A tryptophan lies deep in a pocket of this target, a eukaryotic peptidylprolyl isomerase, among aromatic and aliphatic side chains. A proline-rich loop and several charged residues complete the site, and the binder set against it is a 92-residue helical minibinder.

Target sequence: MVERETQAEMDRGVTIENRSGGDGKTFPKKGDKVTIHYVGTLLDGTQFDSSRDRNDPFVTEIGVGKVIKGWDEGVPQLSVGERATLVATPDYAYGSRGFPPVIPANSTLKFDVELISIN

Starting binder sequence: GIERVLEAIRKARREGTNEAARELLRELERFEEEVKREGYSEEVRRKFEELKMAIRTYVEIKLAELDLTLHKRLLVSKAEQVAEEIIEALRQ

Predicted starting complex, target first:
């Protein structure tokens, strides 16, 4: 089975897949503090980080440039309690430079995220 | 040795302090002298270069007090992963 992104989805820079859960009502606003679990992988399946393995959720302001653009644009589309996979193109992640030694150049990144809470 | 570096990585993640970051850098430097002295494999030396880059970048960000929390998390995770790989490689 081949996982496929449409041309329109690639043009947006981040797509949201495998959505489940969430209250469908409570969404982060720009500047909100969000608490997130994530598992980050390269397209080939290589895991580069997991907050779940450490039981150590990540807290950040969202929508304000403190995280990659794929999160800033993708996480506000999730409601509290929602779990989804964010797929961010390089331009919405670490670009042509990457983030050595963690992220190679021109990497599309997948994040299995769960929006645990807002503020 | 490498196990002391791994302990220091975990302390840096847990405590998030400048002192833990400085201790981590000191342990990395001590291990670097070991790598220079010992005849470790090409695999171990290559992994050590990745470890060194991750730790030095983490320490630089931490001591400069830059608001790069996600970057620091990724670097600490990479450092821990590579330190564990070095330990495994040395057990061969």
């Amino acid at each position: 089975m081949v996982e496929r992104e449409t041309q329109a989805e690639m043009d947006r820079g981040v797509t949201i897949e495998n959505r489940s859960g969430g209250d469908g009502k409570t969404f982060p606003k720009k500047g909100d503090k969000v608490t997130i679990h994530y598992v980050g992988t390269l397209l080939d399946g290589t895991q580069f980080d997991s907050s779940r393995d450490r039981n150590d959720p990540f807290v950040t302001e969202i929508g304000v440039g403190k995280v990659i653009k794929g999160w800033d644009e993708g996480v506000p589309q999730l409601s509290v309690g929602e779990r989804a996979t964010l797929v961010a193109t390089p331009d919405y992640a670490y670009g042509s430079r990457g983030f050595p030694p963690v992220i190679p150049a021109n990497s599309t990144l997948k994040f299995d995220v769960e929006l645990i809470s807002i503020n | 040795g490498i196990e002391r570096v791994l302990e220091a990585i975990r302390k840096a993640r847990r405590e998030g302090t400048n002192e833990a970051a400085r201790e981590l850098l000191r342990e990395l430097e001590r291990f670097e002298e070991e790598v220079k002295r010992e005849g470790y494999s090409e695999e171990v030396r290559r992994k050590f270069e990745e470890l060194k880059m991750a730790i030095r970048t983490y320490v630089e960000i931490k001591l400069a007090e830059l608001d790069l929390t996600l970057h620091k998390r990724l670097l600490v995770s990479k450092a821990e992963q590579v330190a564990e790989e070095i330990i495994e490689a040395l057990r061969q």

Every structure and every effect on binding here comes from a computer prediction, and none has been measured. Each mutant is made from the best design so far, the reference, and judged against it. At the outset, the binder's fourth helix supplies most of the interface, while its third rests on the target's P100 and P101.

We begin with L75K, at a fourth-helix leucine that lies against the target's F99. Were the binder to take on this mutation, the predicted result would be a large loss of binding. The mutant cannot be placed reliably on the target, probably because a charged lysine is a poor partner for this nonpolar loop.

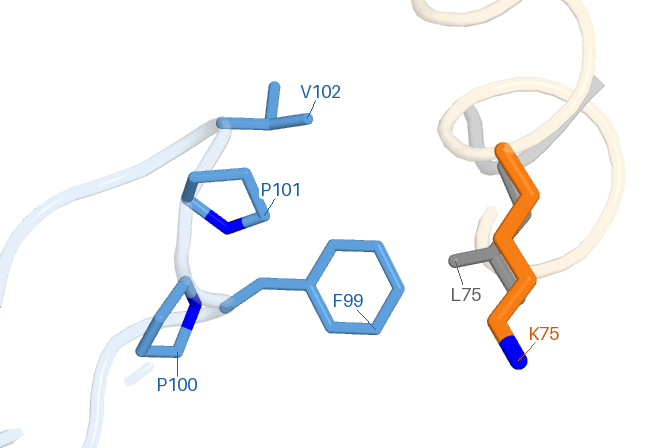
L75K beside the target's F99, P100, P101 and V102, with the old side chain in gray, the new one in orange and target residues in blue. Here and below, any dashes link polar atoms that lie close in one sampled model; the text goes by what most predictions agree on, which may be fewer bonds.

S77D changes a serine on the same helix that hydrogen-bonds to the target's D49 and R54. Relative to the reference, it makes the modelled interaction much weaker. No dependable binding mode emerges, and the likely trouble is a carboxylate brought up against that of D49.

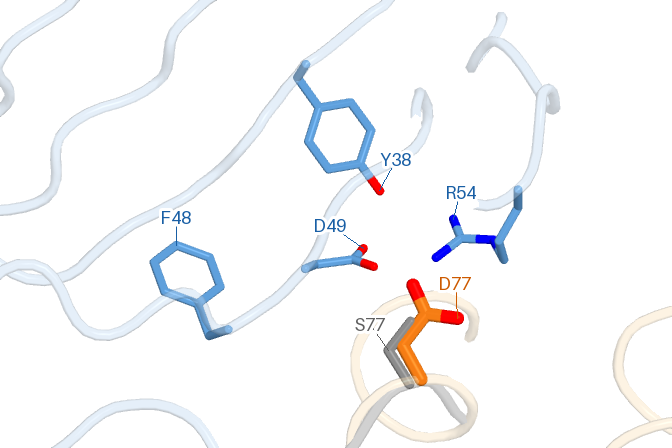
S77D overlaid on the reference pose, with the target's Y38, F48, D49 and R54.

E60R and R73F come together. The binder's E60, in the third helix, has no persistent target contact. Its R73, in the fourth, hydrogen-bonds to the target's Y38 and D56 backbone, forms a salt bridge with D56 and leans on F58, close to the like-charged R54. The predicted outcome is a large loss of affinity, with no trustworthy complex. Losing the arginine's polar contacts may matter, but the two mutations cannot be separated.

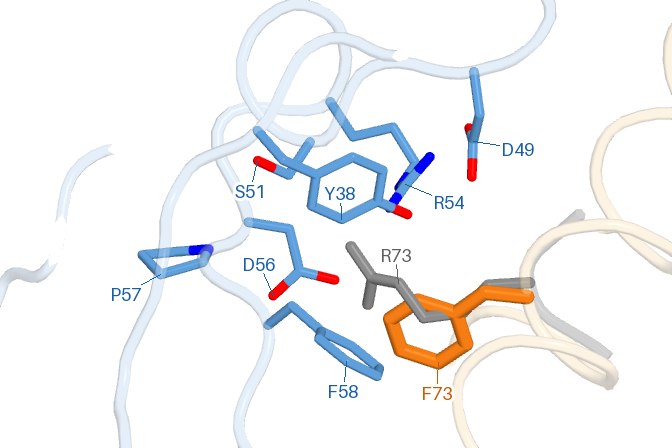
R73F among the target's Y38, R54, D56 and F58.

R73L replaces that same arginine, paired with K78E at a fourth-helix lysine lying against the target's P101 and V102. Once both are introduced, the computed interaction weakens sharply and the binder's position becomes uncertain. Either the lost arginine contacts or the charge reversal beside the proline-rich loop could be responsible.

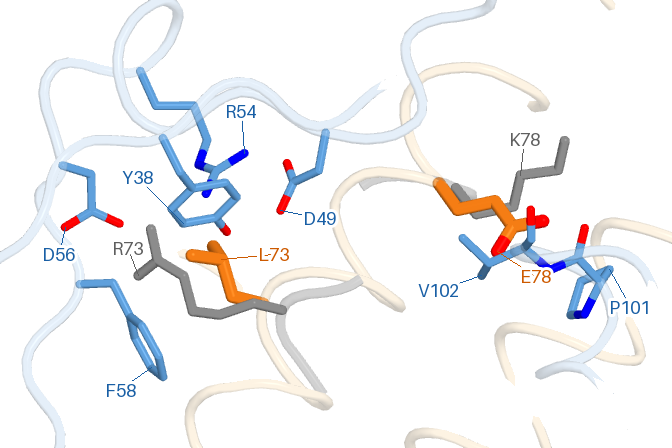
R73L and K78E overlaid on the reference pose, with the target's Y38, D56, F58, P101 and V102.

Q81K alters a glutamine farther along the fourth helix that only grazes the target's Q47. Carrying it, the binder is predicted to bind more strongly than the reference, so K81 is carried forward. The lysine has no lasting target contact. Elsewhere, the binder's T69 gains hydrogen bonds to the target's T60 and K66 backbone, and its D67 nears the like-charged target E61. The binder's L74 loses touch with F99 and V102, and its S77 no longer packs against D49. A small resettling of the helix may be involved, but the contacts do not clearly explain the gain.

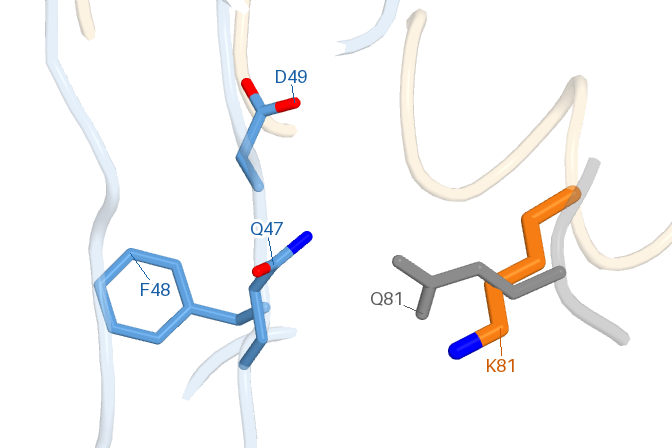
Q81K near the target's Q47, F48 and D49.

S77D is now made in this new reference, where the serine hydrogen-bonds to the target's D49. Were the binder to adopt it, we would again expect a severe loss of binding. No reliable complex forms in the model, consistent with the same repulsion between carboxylates.

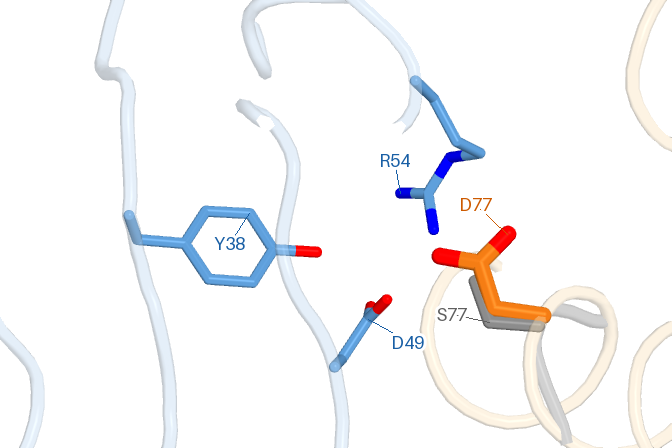
S77D superimposed on the reference pose, with the target's Y38, D49 and R54.

L75F puts an aromatic ring in place of the leucine that touches the target's F99. Relative to the reference, it makes the predicted interaction far weaker, and the docking is unresolved. Since both lysine and phenylalanine fare badly, the position seems to depend on leucine's shape as well as its hydrophobicity.

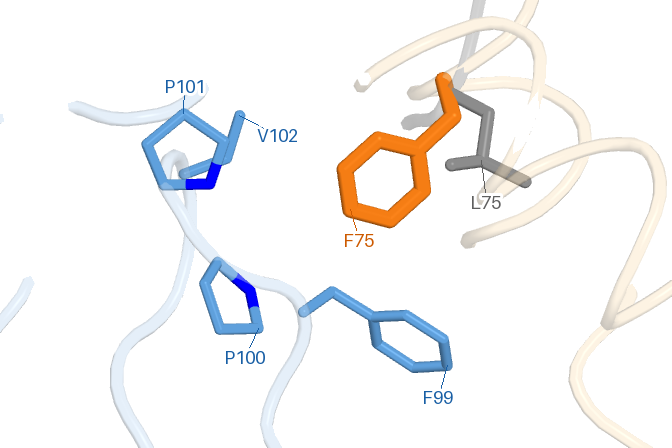
L75F beside the target's F99, P100, P101 and V102.

L68W enlarges a leucine in the loop before the fourth helix, which just brushes the target's G65 and K66. The predicted outcome is a steep fall in affinity, without a credible pose. Such light contacts do not explain this, though the binder's loop may be unable to accommodate an indole.

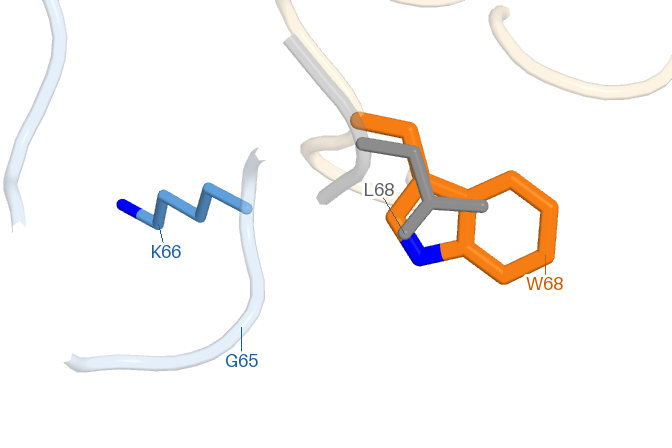
L68W next to the target's G65 and K66.

A54G removes a third-helix methyl group from against the target's P101, while L74F changes a fourth-helix leucine nestled among the target's F48, D49 and Y94. Once the pair is introduced, the modelled interaction weakens greatly, and no contacts can be assigned with confidence. The ring may crowd the pocket, the glycine may loosen its helix, or both.

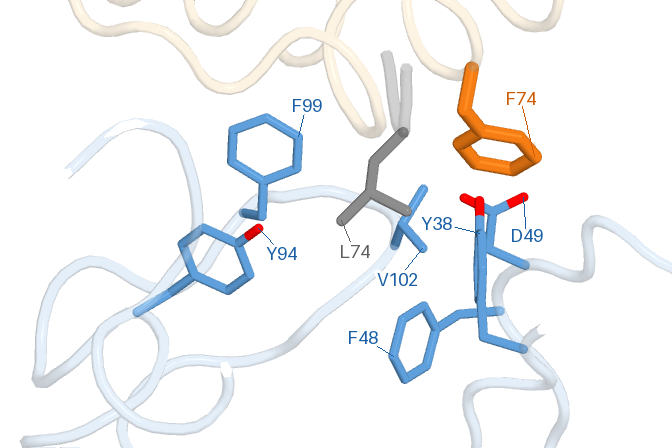
L74F among the target's Y38, F48, D49, Y94, F99 and V102.

R73W changes the arginine alone, which here rests on the target's Y38 and F58 and has polar links to Y38 and D56. Carrying tryptophan, the binder is expected to bind much more weakly than the reference. It finds no convincing placement, and I suspect the rigid indole is too bulky for a space that a flexible chain can thread.

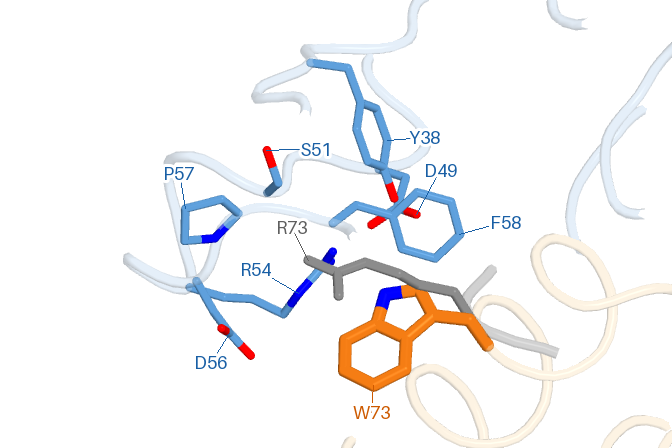
R73W among the target's Y38, R54, D56 and F58.

L74I swaps the leucine against the target's F48, D49 and Y94 for its isomer. Were the binder to take this on, the predicted result would be a loss of binding, though milder than those above. Isoleucine keeps D49 and Y94 but trades F48 for F99, which the binder's I61 now also touches. Branching nearer the backbone probably costs it the reach toward F48.

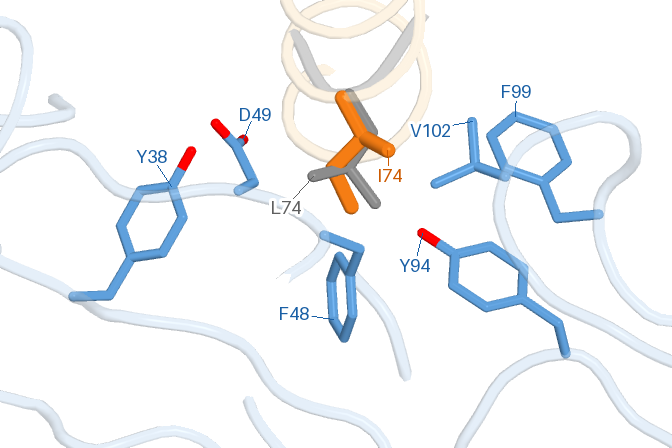
L74I with the target's F48, D49, Y94 and F99.

R13L and D67L each remove a charge. The binder's R13, in the first helix, sits near the target's R54, while its loop residue D67 forms a salt bridge with the target's K66, close to E61. Relative to the reference, the pair makes the computed interaction much weaker, leaving the pose undetermined. Losing the salt bridge may outweigh any relief of like-charge repulsion, but neither mutation is tested alone.

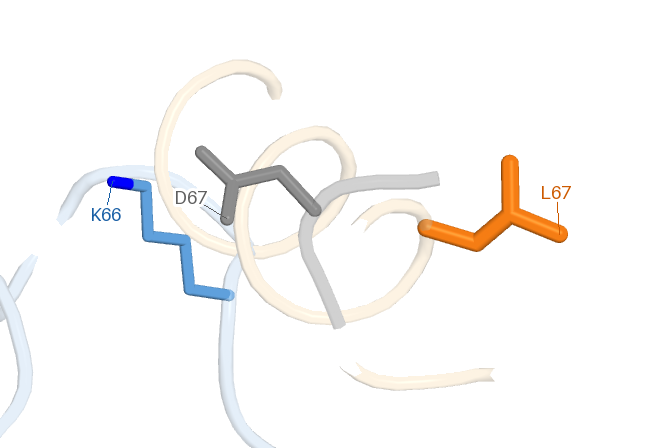
D67L overlaid on the reference pose, with the target's K66.

S77K puts a long, positive side chain where serine hydrogen-bonds to the target's D49. The predicted outcome is a major loss of affinity, with no well-defined complex. Opposite charge alone evidently does not suffice, and together with S77D this suggests a tight spot suited to a small hydroxyl.

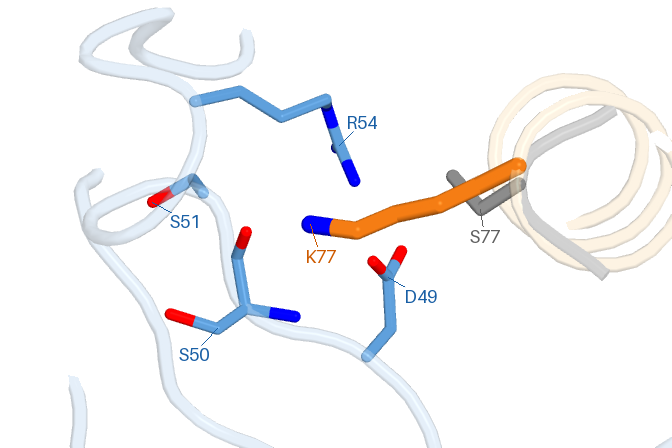
S77K superimposed on the reference pose, with the target's D49, S50, S51 and R54.

D67Y and L68Y change neighbors in the binder's loop, the aspartate paired with the target's K66 and the leucine skimming G65 and K66. Once the tyrosines are in, the predicted interaction weakens drastically and the binder has no settled position. The lost salt bridge and the added bulk are both plausible causes.

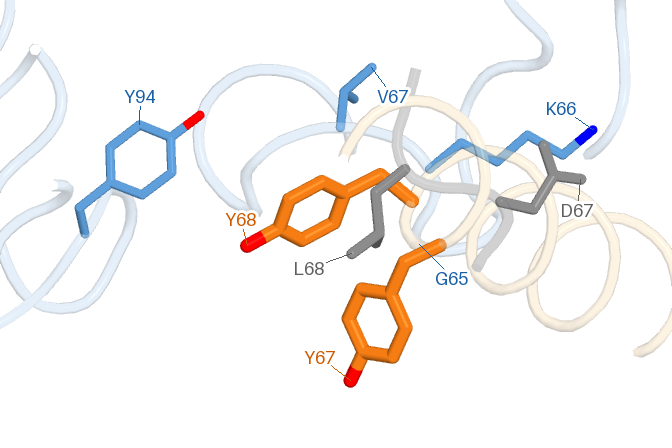
D67Y and L68Y overlaid on the reference pose, with the target's G65, K66, V67 and Y94.

T69D comes with R73M. The binder's T69, at the start of the fourth helix, touches the target's F58 and K66 and hydrogen-bonds to T60 and the K66 backbone, while its R73 engages Y38, D56 and F58. Carrying both mutations, the binder forms a predicted interaction far stronger than that of the reference, and this mutant takes over that role. D69 keeps the hydrogen bond to T60 and the backbone-to-backbone bond with K66, and packs against F58, T60 and K66. M73 gives up Y38 and D56 to lie along the target's R54 and F58. The binder's L74 also regains V102, and its D67 is no longer close to E61.

Methionine may help by removing a positive charge near R54 while staying slender and flexible, unlike phenylalanine, leucine or tryptophan. Aspartate generally suits the start of a helix and may benefit from the nearby K66. Neither mutation can be given the credit alone.

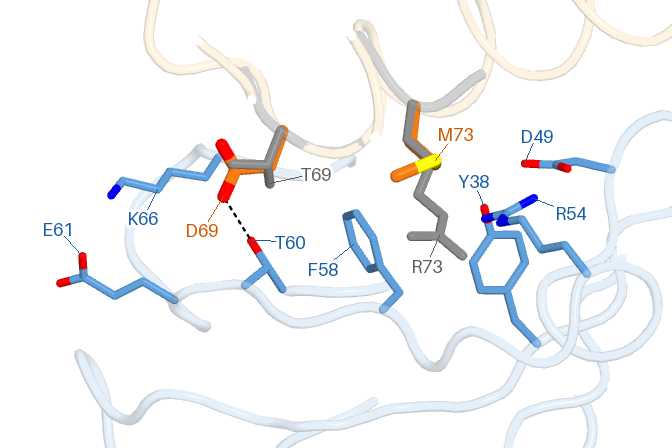
T69D and R73M with the target's Y38, R54, F58, T60 and K66.

S77K returns in this background, where the serine hydrogen-bonds to both D49 and R54 of the target. Were the binder to accept the lysine, the computed result would be a heavy loss of binding. Again no reliable pose appears, presumably because lysine is too long and brings its charge near R54.

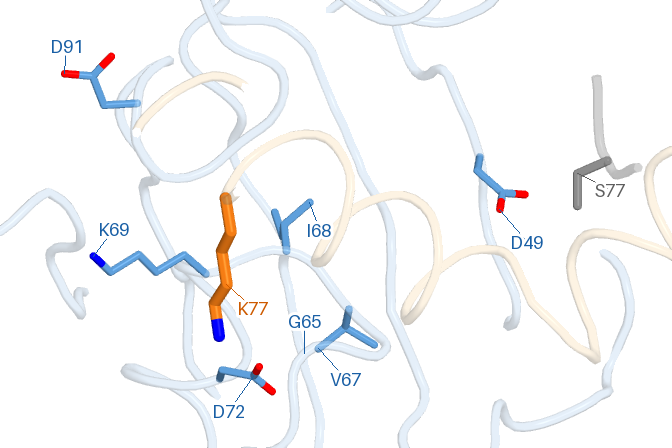
S77K overlaid on the reference pose, with target residues including D49, V67, I68 and D72.

H71D replaces a fourth-helix histidine that rests against the target's Y94 and F99. Relative to the reference, it makes the predicted interaction stronger, and D71 is kept. The aspartate still touches both rings and adds a hydrogen bond to Y94. A carboxylate is a good acceptor for a tyrosine hydroxyl, which probably accounts for the gain.

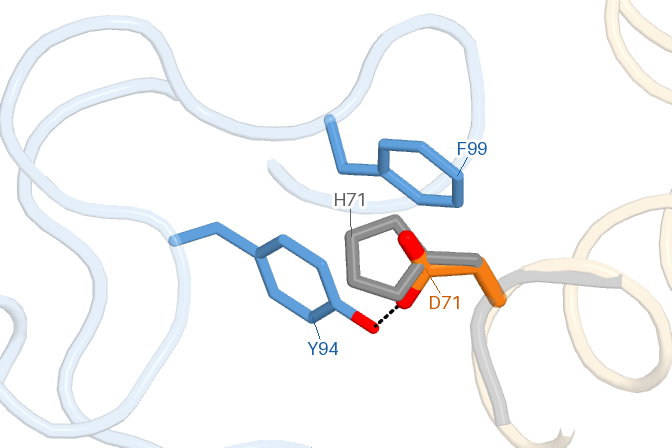
H71D beside the target's Y94 and F99.

D71M then exchanges that aspartate, with its hydrogen bond to the target's Y94, for a nonpolar chain. The predicted outcome is a large loss of affinity. Methionine touches Y94 and F99 but lacks the hydrogen bond, and the binder's L74 switches from V102 to F99. All three residues tried here contact the rings, so the polar bond appears to be what sets aspartate apart.

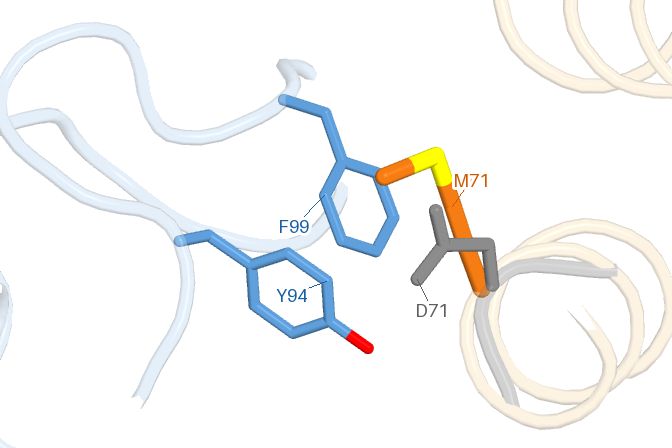
D71M beside the target's Y94 and F99.

L75Y places tyrosine where leucine meets the target's F99. Once it is introduced, the modelled interaction weakens severely. The tyrosine keeps F99 and hydrogen-bonds to the target's P100 backbone, but the binder shifts. Its M53 leaves P100, its A54 leaves P101, and its L70 loses a backbone hydrogen bond to K66. As with phenylalanine, the ring probably fits poorly, and the new bond seems not to repay the disruption.

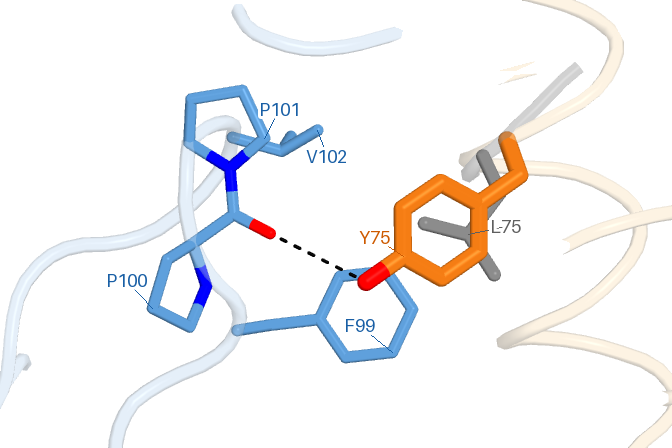
L75Y beside the target's F99, P100, P101 and V102.

The best design overall carries T69D, H71D, R73M and Q81K, and is predicted to bind far better than the starting one.

Final binder sequence: GIERVLEAIRKARREGTNEAARELLRELERFEEEVKREGYSEEVRRKFEELKMAIRTYVEIKLAELDLDLDKMLLVSKAEKVAEEIIEALRQ

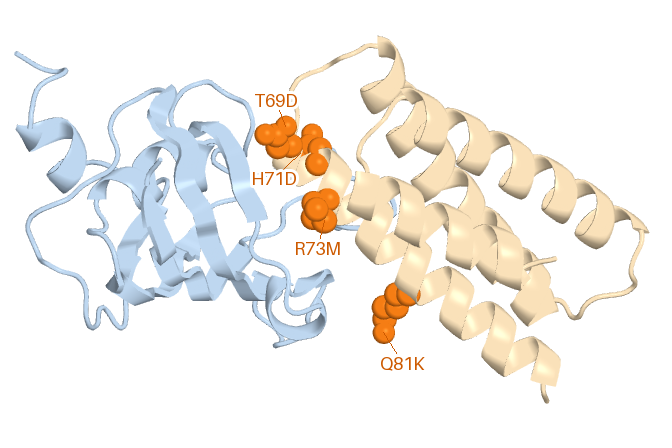
The whole final complex, with the target in pale blue, the binder in pale orange and the side chains changed by T69D, H71D, R73M and Q81K as orange spheres.

For this target, the predictions favor a helix that presents closely fitting aliphatic side chains to the pocket. The binder's L70, never varied, reaches the target's F58, V67, I68 and the deep tryptophan, W71. Leucine is preferred at binder position 74, against F48, Y94 and V102, and at 75, against F99. The binder's E50, M53, A54 and K78 cover the proline-rich loop, though their individual worth is untested.

Around that core, the predictions favor an acceptor such as aspartate at binder position 71 for the target's Y94, and a small serine at 77 for D49 and R54. They also favor aspartate at 69, by T60 and K66, together with a flexible, neutral methionine at 73, by R54 and F58. Lysine at 81 helps for no evident reason, and the binder's loop is best left with D67 and L68. The things to avoid are aromatic bulk at 68, 73 and 75, branching near the backbone at 74, lysine at 75, and a larger side chain of either charge at 77.